Researcher: How does a small protein grip a surface where glycine and alanine offer little to hold, hydroxyl groups need partners, and arginines bring positive charge? That is the problem posed by this site on a MarR family DNA-binding transcriptional regulator from Actinomycetes.

The target: MNQQRQRVLDGLRELAAIQSELGRRYARSRQMHPTDAAAIVEIITAEEHGRPLTPARLAERIGLTTGATSILLNRLEDAGHIVRTRENSDRRIVTLHSTPDIRADADDYYEPLAHRLDAALHDHSPAELALIEATVDRLRSTINAYLEDPR

The starting minibinder, which carries all the mutations: MPRKLTPENRERFASLSDDPEKQAILEEFADALEDFLELSGGNLSRKDFKNFVQDFQSEDEEFLEHEDEYLKAMVEIFEEMR

Predicted structure:
């Protein structure tokens, strides 16, 4: 493997590990179980991207069984963090949505970091940002395709 | 409330359909329900069970098509287990 490409892939792996640590710190700061906090972040992120998660998709994302996911969702709903919503297009479909309070709480925790990350990218040209975006999208799509392989 | 499914109750869920493809899905449901029962320690409300059914159904489009029929029958079996 080319050494530069290897360094890029290693850096992305390290970044993912640091983001996992950040999530555990969020959970600790809110006296939440790490898995509950991870689920909240996944639900908020999916909403922001315009593709709210179903319980089954959440289970895949956080690596839990359907039963364990249902217990987690009941706990989050009882705590006022999420709601199960029936889709207008097909009321049989249930999607997961964060409540305004937990969204504001997560924003308060993550916004200082988001601001610093934005500043770190400030000196990049539009062309450089476009290349980075395209590269990240390509790698994300490659990993997703690998995960959707039945093996 | 039991923490596992008896073979009889497991068969009741699987027999909700005569269609072999739907029976395979119902066997998956029974597996998931047994996990759910074990993790909950048998302390489940009717609301918890309905949420679980909806959470399970969320990934299976054919199962969703007959939601009302399955939900009613599953709730009846659940109530007899309580």
């Amino acid at each position: 493997m080319n050494q530069q490409r290897q360094r890029v892939l290693d850096g992305l792996r390290e970044l993912a590990a640091i983001q996992s640590e950040l999530g555990r710190r969020y959970a600790r700061s809110r006296q939440m179980h790490p898995t509950d906090a991870a689920a909240i972040v996944e639900i908020i992120t999916a909403e922001e991207h315009g593709r709210p998660l179903t319980p089954a998709r959440l289970a895949e994302r956080i690596g839990l069984t359907t039963g364990a996911t249902s217990i987690l969702l009941n706990r989050l709903e009882d705590a006022g963090h999420i709601v199960r919503t029936r889709e207008n297009s097909d009321r049989r479909i249930v999607t997961l949505h964060s409540t305004p309070d937990i969204r504001a709480d997560a924003d308060d925790y993550y916004e200082p970091l988001a601001h610093r990350l934005d500043a770190a990218l400030h000196d990049h040209s539009p062309a450089e940002l476009a290349l980075i975006e395209a590269t990240v999208d390509r790698l994300r799509s490659t990993i997703n395709a690998y995960l959707e392989d039945p093996r | 409330m039991p923490r596992k499914l008896t073979p009889e109750n497991r068969e009741r869920f699987a027999s909700l359909s005569d269609d072999p493809e739907k029976q395979a899905i119902l066997e998956e449901f029974a597996d998931a329900l047994e996990d759910f029962l074990e993790l909950s320690g048998g302390n489940l409300s009717r609301k918890d069970f309905k949420n679980f059914v909806q959470d399970f159904q969320s990934e299976d489009e054919e199962f969703l098509e007959h939601e009302d029929e399955y939900l009613k029958a599953m709730v009846e079996i659940f109530e007899e287990m309580r």

Modeller: Every structure and binding effect here is computed rather than measured.

Researcher: In the first round, is predicted binding better after F36N, D55F and E59V, or not?

Modeller: Not. It's far worse, with no reliable placement on the target. Binder F36 lay against target G67, S70 and I71, and binder E59 against target A56. Binder D55 hydrogen-bonded to target S70 and formed a salt bridge with target R84. Phenylalanine can do neither, though any of the mutations could be responsible.

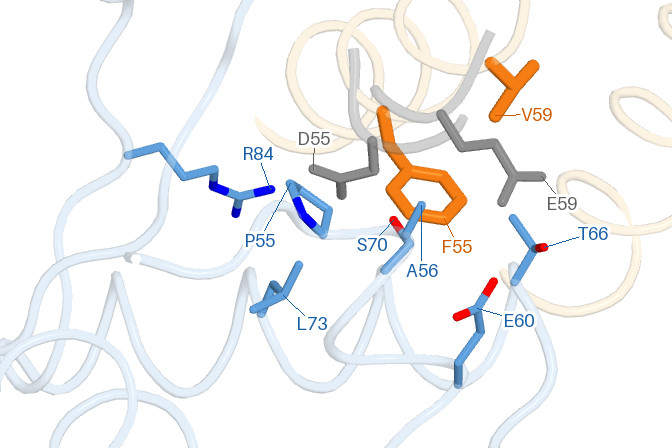
D55F and E59V near target P55, A56, S70 and R84, with old side chains gray, new ones orange and target residues blue. The close-ups each come from a single predicted structure, whose polar contacts are dashed; the description keeps to bonds found in a majority of the models.

Researcher: Predicted gain, loss or no change from D35Y, D48T and S58M?

Modeller: A large loss, and the complex becomes uncertain. Binder D35 hydrogen-bonded to target T65, binder S58 to the backbone of target A56, and binder D48 only grazed target N74. Bulkier side chains may not fit those short polar links.

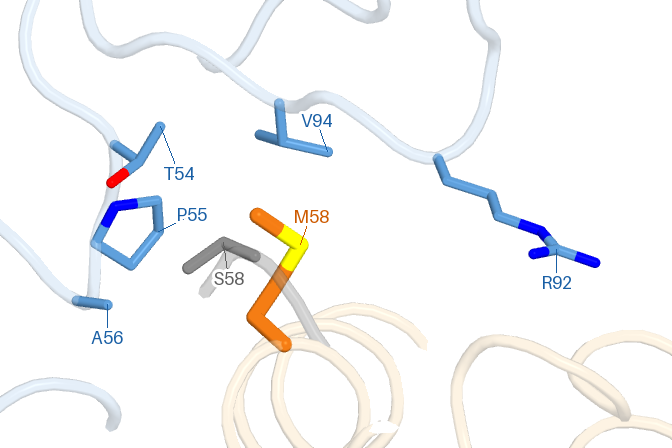
S58M beside target T54, P55 and A56.

Researcher: Would the Q54D, E59S variant be expected to bind better or worse than the best design so far?

Modeller: Neither; about the same, so it isn't kept. Binder position 54 goes from marginal contact to a salt bridge with target R86 and packing on target V94, while the shorter S59 nearly loses target A56. The effects may cancel, or both be small.

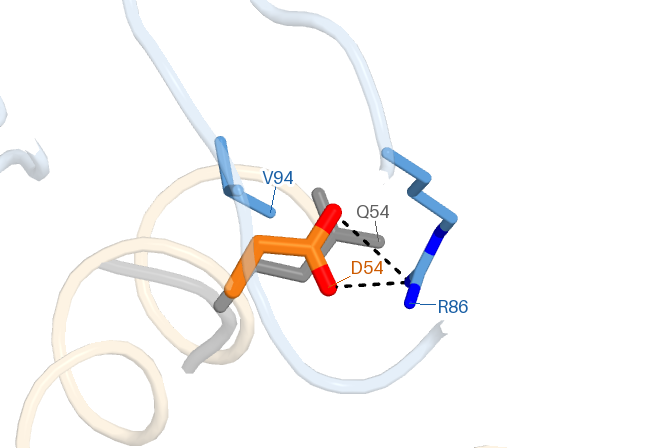
Q54D with target R86 and V94.

Researcher: Does predicted binding improve after L39V, D48L and E65W?

Modeller: No, it's worse, without a dependable binding position. Binder D48 and E65 were peripheral, but L39, on helix 2, covered target A68 and I71. Valine may be too short to do that.

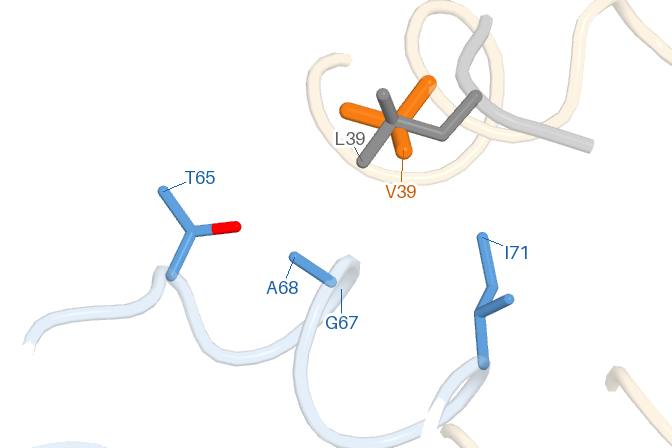
L39V facing target A68 and I71.

Researcher: Gain, loss or no change from N51Q, F52L and L64W?

Modeller: A large predicted loss, with no settled arrangement. Binder N51 hydrogen-bonded to target N74, binder F52 rested on target G67, and binder L64 met target R92 through packing and a backbone hydrogen bond. All change size together, so the cause is unresolved.

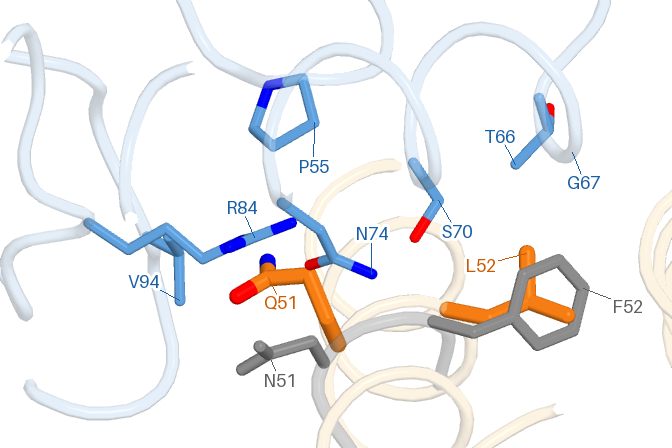
N51Q and F52L, overlaid on the earlier pose, near target G67, S70, N74 and R84.

Researcher: Would N51Q, E59D and L64I bind better or worse?

Modeller: Worse than the starting design in the prediction, and the pose is uncertain. These mutations preserve chemistry but alter reach or branching against target N74, A56 and R92, which suggests that shape matters too.

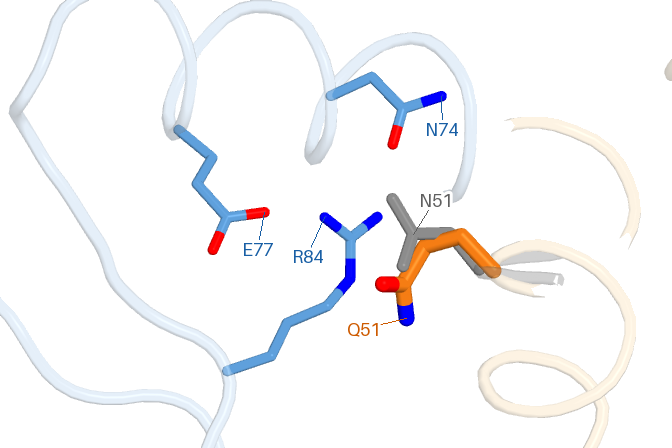
N51Q near target N74, E77 and R84.

Researcher: Is modelled binding better after L39I, F52Y and E67D?

Modeller: It's far worse, and no trustworthy complex emerges. Binder E67 formed a salt bridge with target R86, which a shorter aspartate may miss. Isoleucine's branching or tyrosine's hydroxyl could also disturb the fit around target G67, A68 and I71.

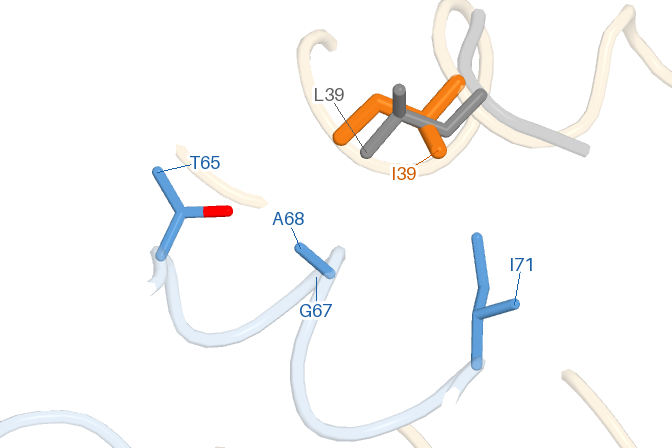
L39I near target G67, A68 and I71.

Researcher: Gain, loss or no change from N51W and L64W?

Modeller: A predicted loss. Binder W51 packs against target R84 and V94 but gives up the hydrogen bond to target N74, and binder W64 only brushes target R92. Binder E59 gains a hydrogen bond to target T54, apparently too little to compensate.

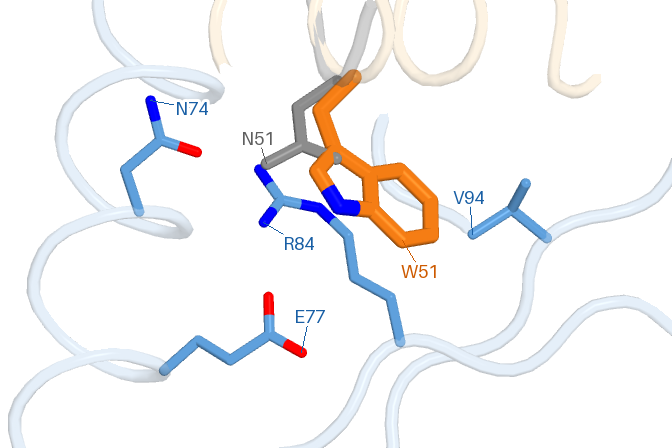
N51W among target N74, E77, R84 and V94.

Researcher: Would the L44V, E65W variant bind better or worse?

Modeller: Better than the reference, as computed, and it becomes the best design so far. Neither V44, in a binder loop, nor W65, on helix 4, steadily touches the target; E65 had only skimmed target R92. Binder Q54 and H66 now pack against target V94 and R92 respectively, while binder E67 loses its salt bridge. The contacts don't clearly explain the gain.

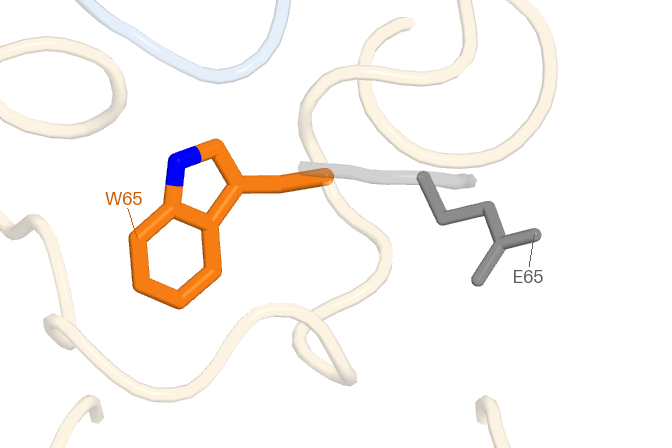
E65W, with the old binder overlaid on the new pose and no target residue close enough to draw.

Researcher: On that new background, is predicted binding better after F36N, L39Y and F52Q?

Modeller: No, far worse, with no credible placement. Binder F36 and L39 covered the target helix from G67 to I71, with binder F52 lightly touching it. Polar groups probably suit this largely nonpolar patch poorly.

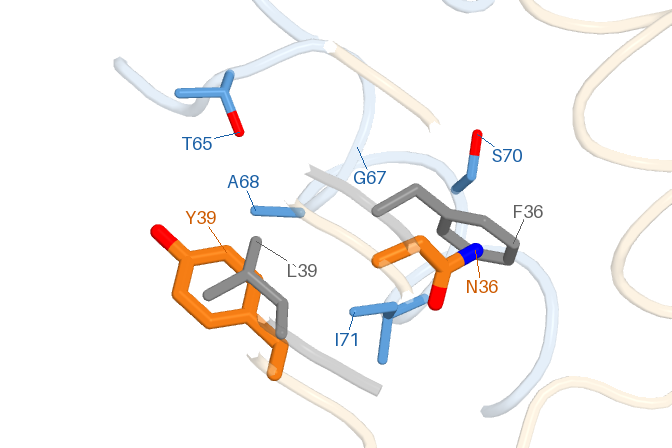
L39Y and F36N opposite target G67, A68, S70 and I71.

Researcher: Gain, loss or no change from D35N and F52M?

Modeller: A large predicted loss. Yet binder N35 keeps the hydrogen bond to target T65, and binder M52 packs against target S70, which the ring had only grazed. The lost charge or lost ring may matter, but the contacts leave this unexplained.

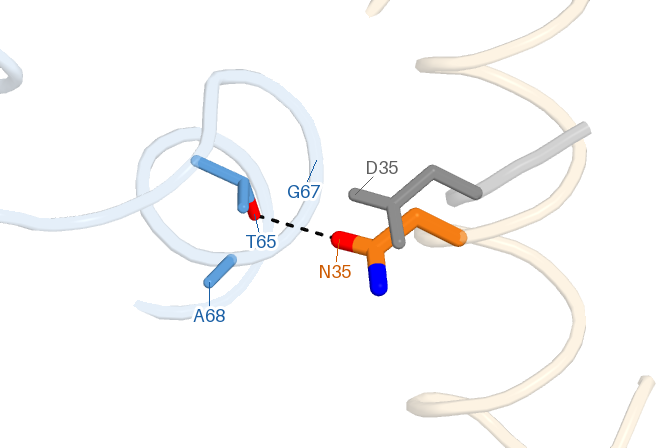
D35N beside target T65, G67 and A68.

Researcher: Would F36L with E62K bind better or worse?

Modeller: Neither; the prediction is about the same, and they aren't kept. Binder L36 still covers target G67 and I71, though not S70, and binder K62 loses a faint contact with target R92. A ring seems dispensable at binder position 36.

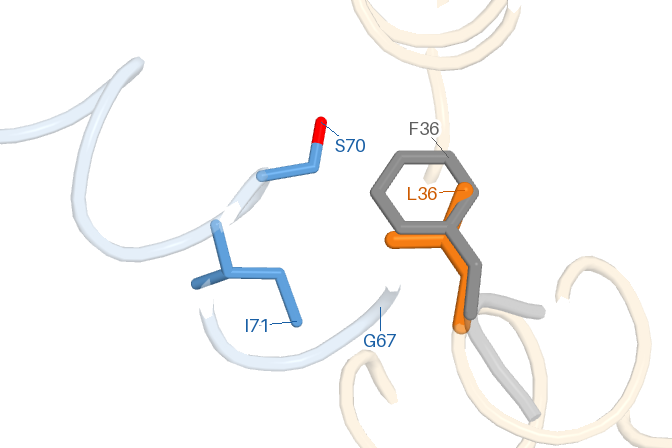
F36L against target G67, S70 and I71.

Researcher: Is binding better after Q54Y, D55I and H66Q, or not?

Modeller: It's predicted to be far worse. Binder Y54 adds contacts with target R86 and R92, while binder Q66 loosens from R92. Binder I55 still packs but loses the hydrogen bond to target S70 and the salt bridge with target R84, and binder N51 loses its bond to target N74. Extra packing seems a poor substitute for those polar links.

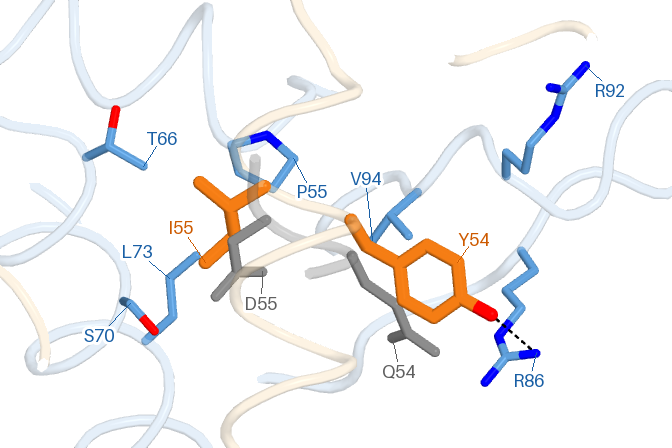
D55I and Q54Y near target P55, S70, R86, R92 and V94.

Researcher: Gain, loss or no change from L39T, F56L and E61M?

Modeller: A large modelled loss. Binder T39 still meets target A68 and I71, binder L56 still meets target T66, and binder position 61 remains out of steady contact. The contacts offer no clear reason, though smaller side chains may bury less nonpolar surface.

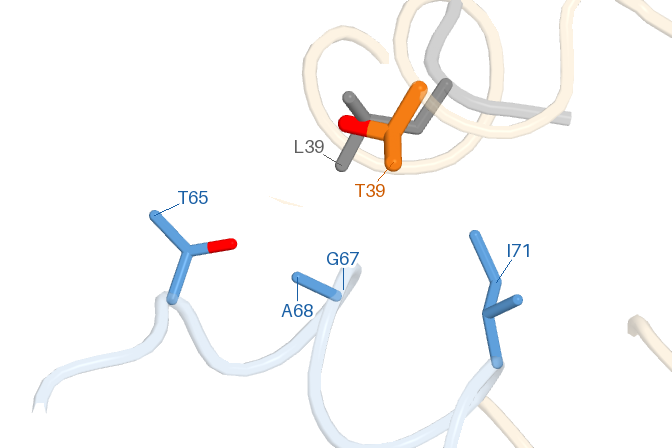
L39T facing target A68 and I71.

Researcher: Would the F36V, Q57W, W65D variant bind better or worse?

Modeller: Better, by prediction, so these carry forward. Binder D65 forms a salt bridge with target R92, where tryptophan had no steady contact, and binder W57 has no steady partner. Binder V36 keeps only target G67, while binder F52 settles onto target G67 and S70. Charge pairing and repacking are both plausible contributors.

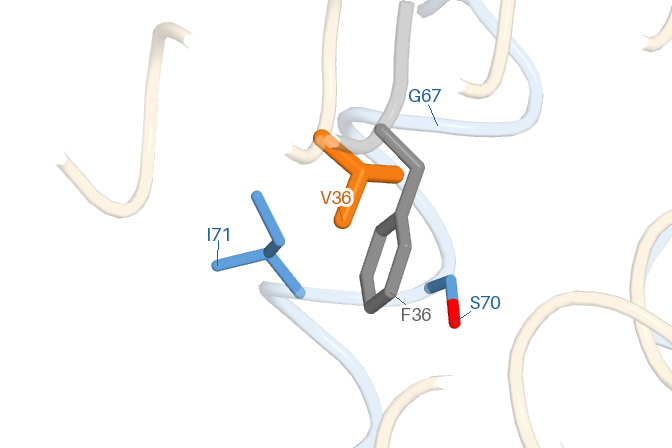
F36V near target G67, S70 and I71.

Researcher: Is predicted binding better after D35M, S58R and E61Y?

Modeller: No, far worse, and the pose is unreliable. Binder D35 and S58 had hydrogen-bonded to target T65 and A56, and binder E61 had come to pair with target R92. Removing two acids and adding an arginine probably suits this arginine-rich site badly.

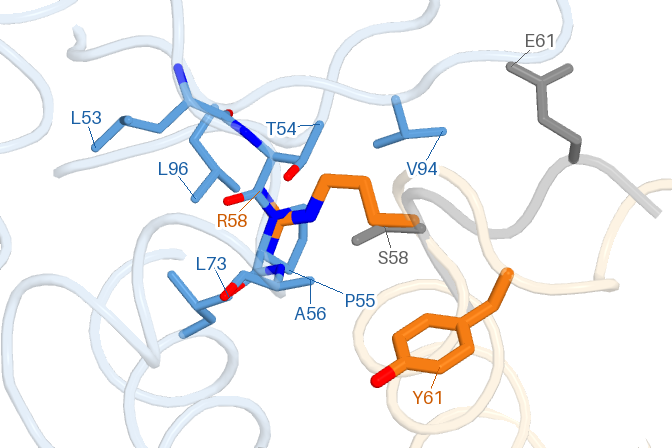
S58R and E61Y, overlaid on the earlier pose, near target T54, P55, A56 and V94.

Researcher: Gain, loss or no change from A30T, D48M and M74L?

Modeller: A predicted gain, giving a new best design so far. Binder T30 and L74 make no steady target contact, and binder M48 only skims target I71 and N74. Binder D35 now packs on target G67, and binder V36 reaches target I71, so helix 2 may be seating more closely.

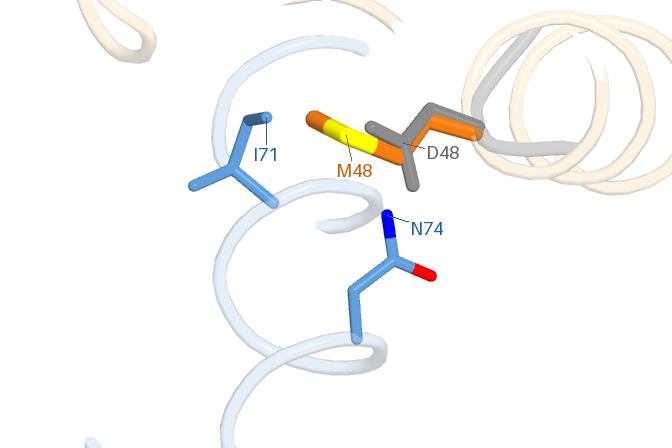
D48M near target I71 and N74.

Researcher: Would D55F with S58H bind better or worse?

Modeller: Far worse than the reference in the prediction, with no convincing complex. Rings replace two small polar binder residues that flank target P55 and bond to target S70, R84 and A56. Crowding and lost bonds are both likely.

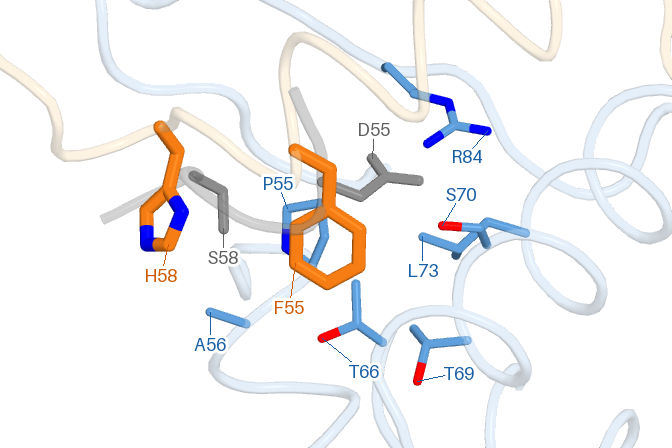
D55F and S58H around target P55, A56, S70 and R84.

Researcher: Which design is best overall?

Modeller: The one carrying A30T, F36V, L44V, D48M, Q57W, E65D and M74L. It has a confidently modelled interface and is predicted to bind far better than the start.

Its sequence: MPRKLTPENRERFASLSDDPEKQAILEEFTDALEDVLELSGGNVSRKMFKNFVQDFWSEDEEFLDHEDEYLKALVEIFEEMR

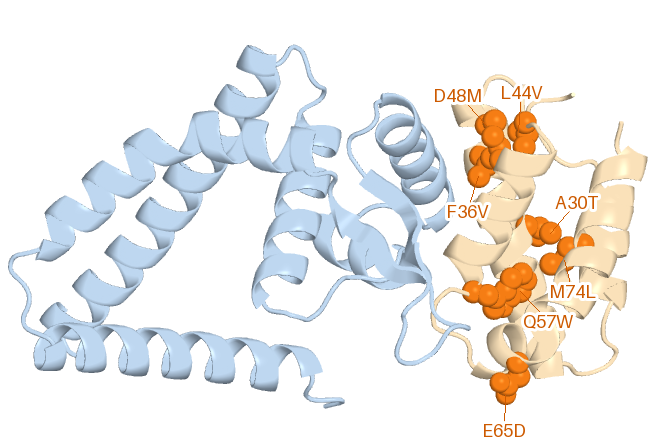
The final complex, with the target pale blue, the binder pale orange and side chains that differ from the start as orange spheres.

Researcher: What does this target want from a binder?

Modeller: The predictions favor nonpolar cover for the target helix spanning T66 to I71: binder L39, F52 and F56, with valine, leucine or phenylalanine at 36. Around that, they favor compact polar binder residues: D35 for target T65, N51 for target N74, S58 for the backbone of target A56, and D55 for target S70 and R84. Binder E59 bonds to target T54, binder L64 and D65 meet target R92, and binder E67 pairs with target R86.

They disfavor bulky replacements for those compact residues, loss of the acid at binder 35 or 55, and polar groups in the nonpolar patch. Even conservative swaps at binder 39 and 52 appear only in poorer variants. Since mutations always came in groups, these preferences remain inferences about individual positions.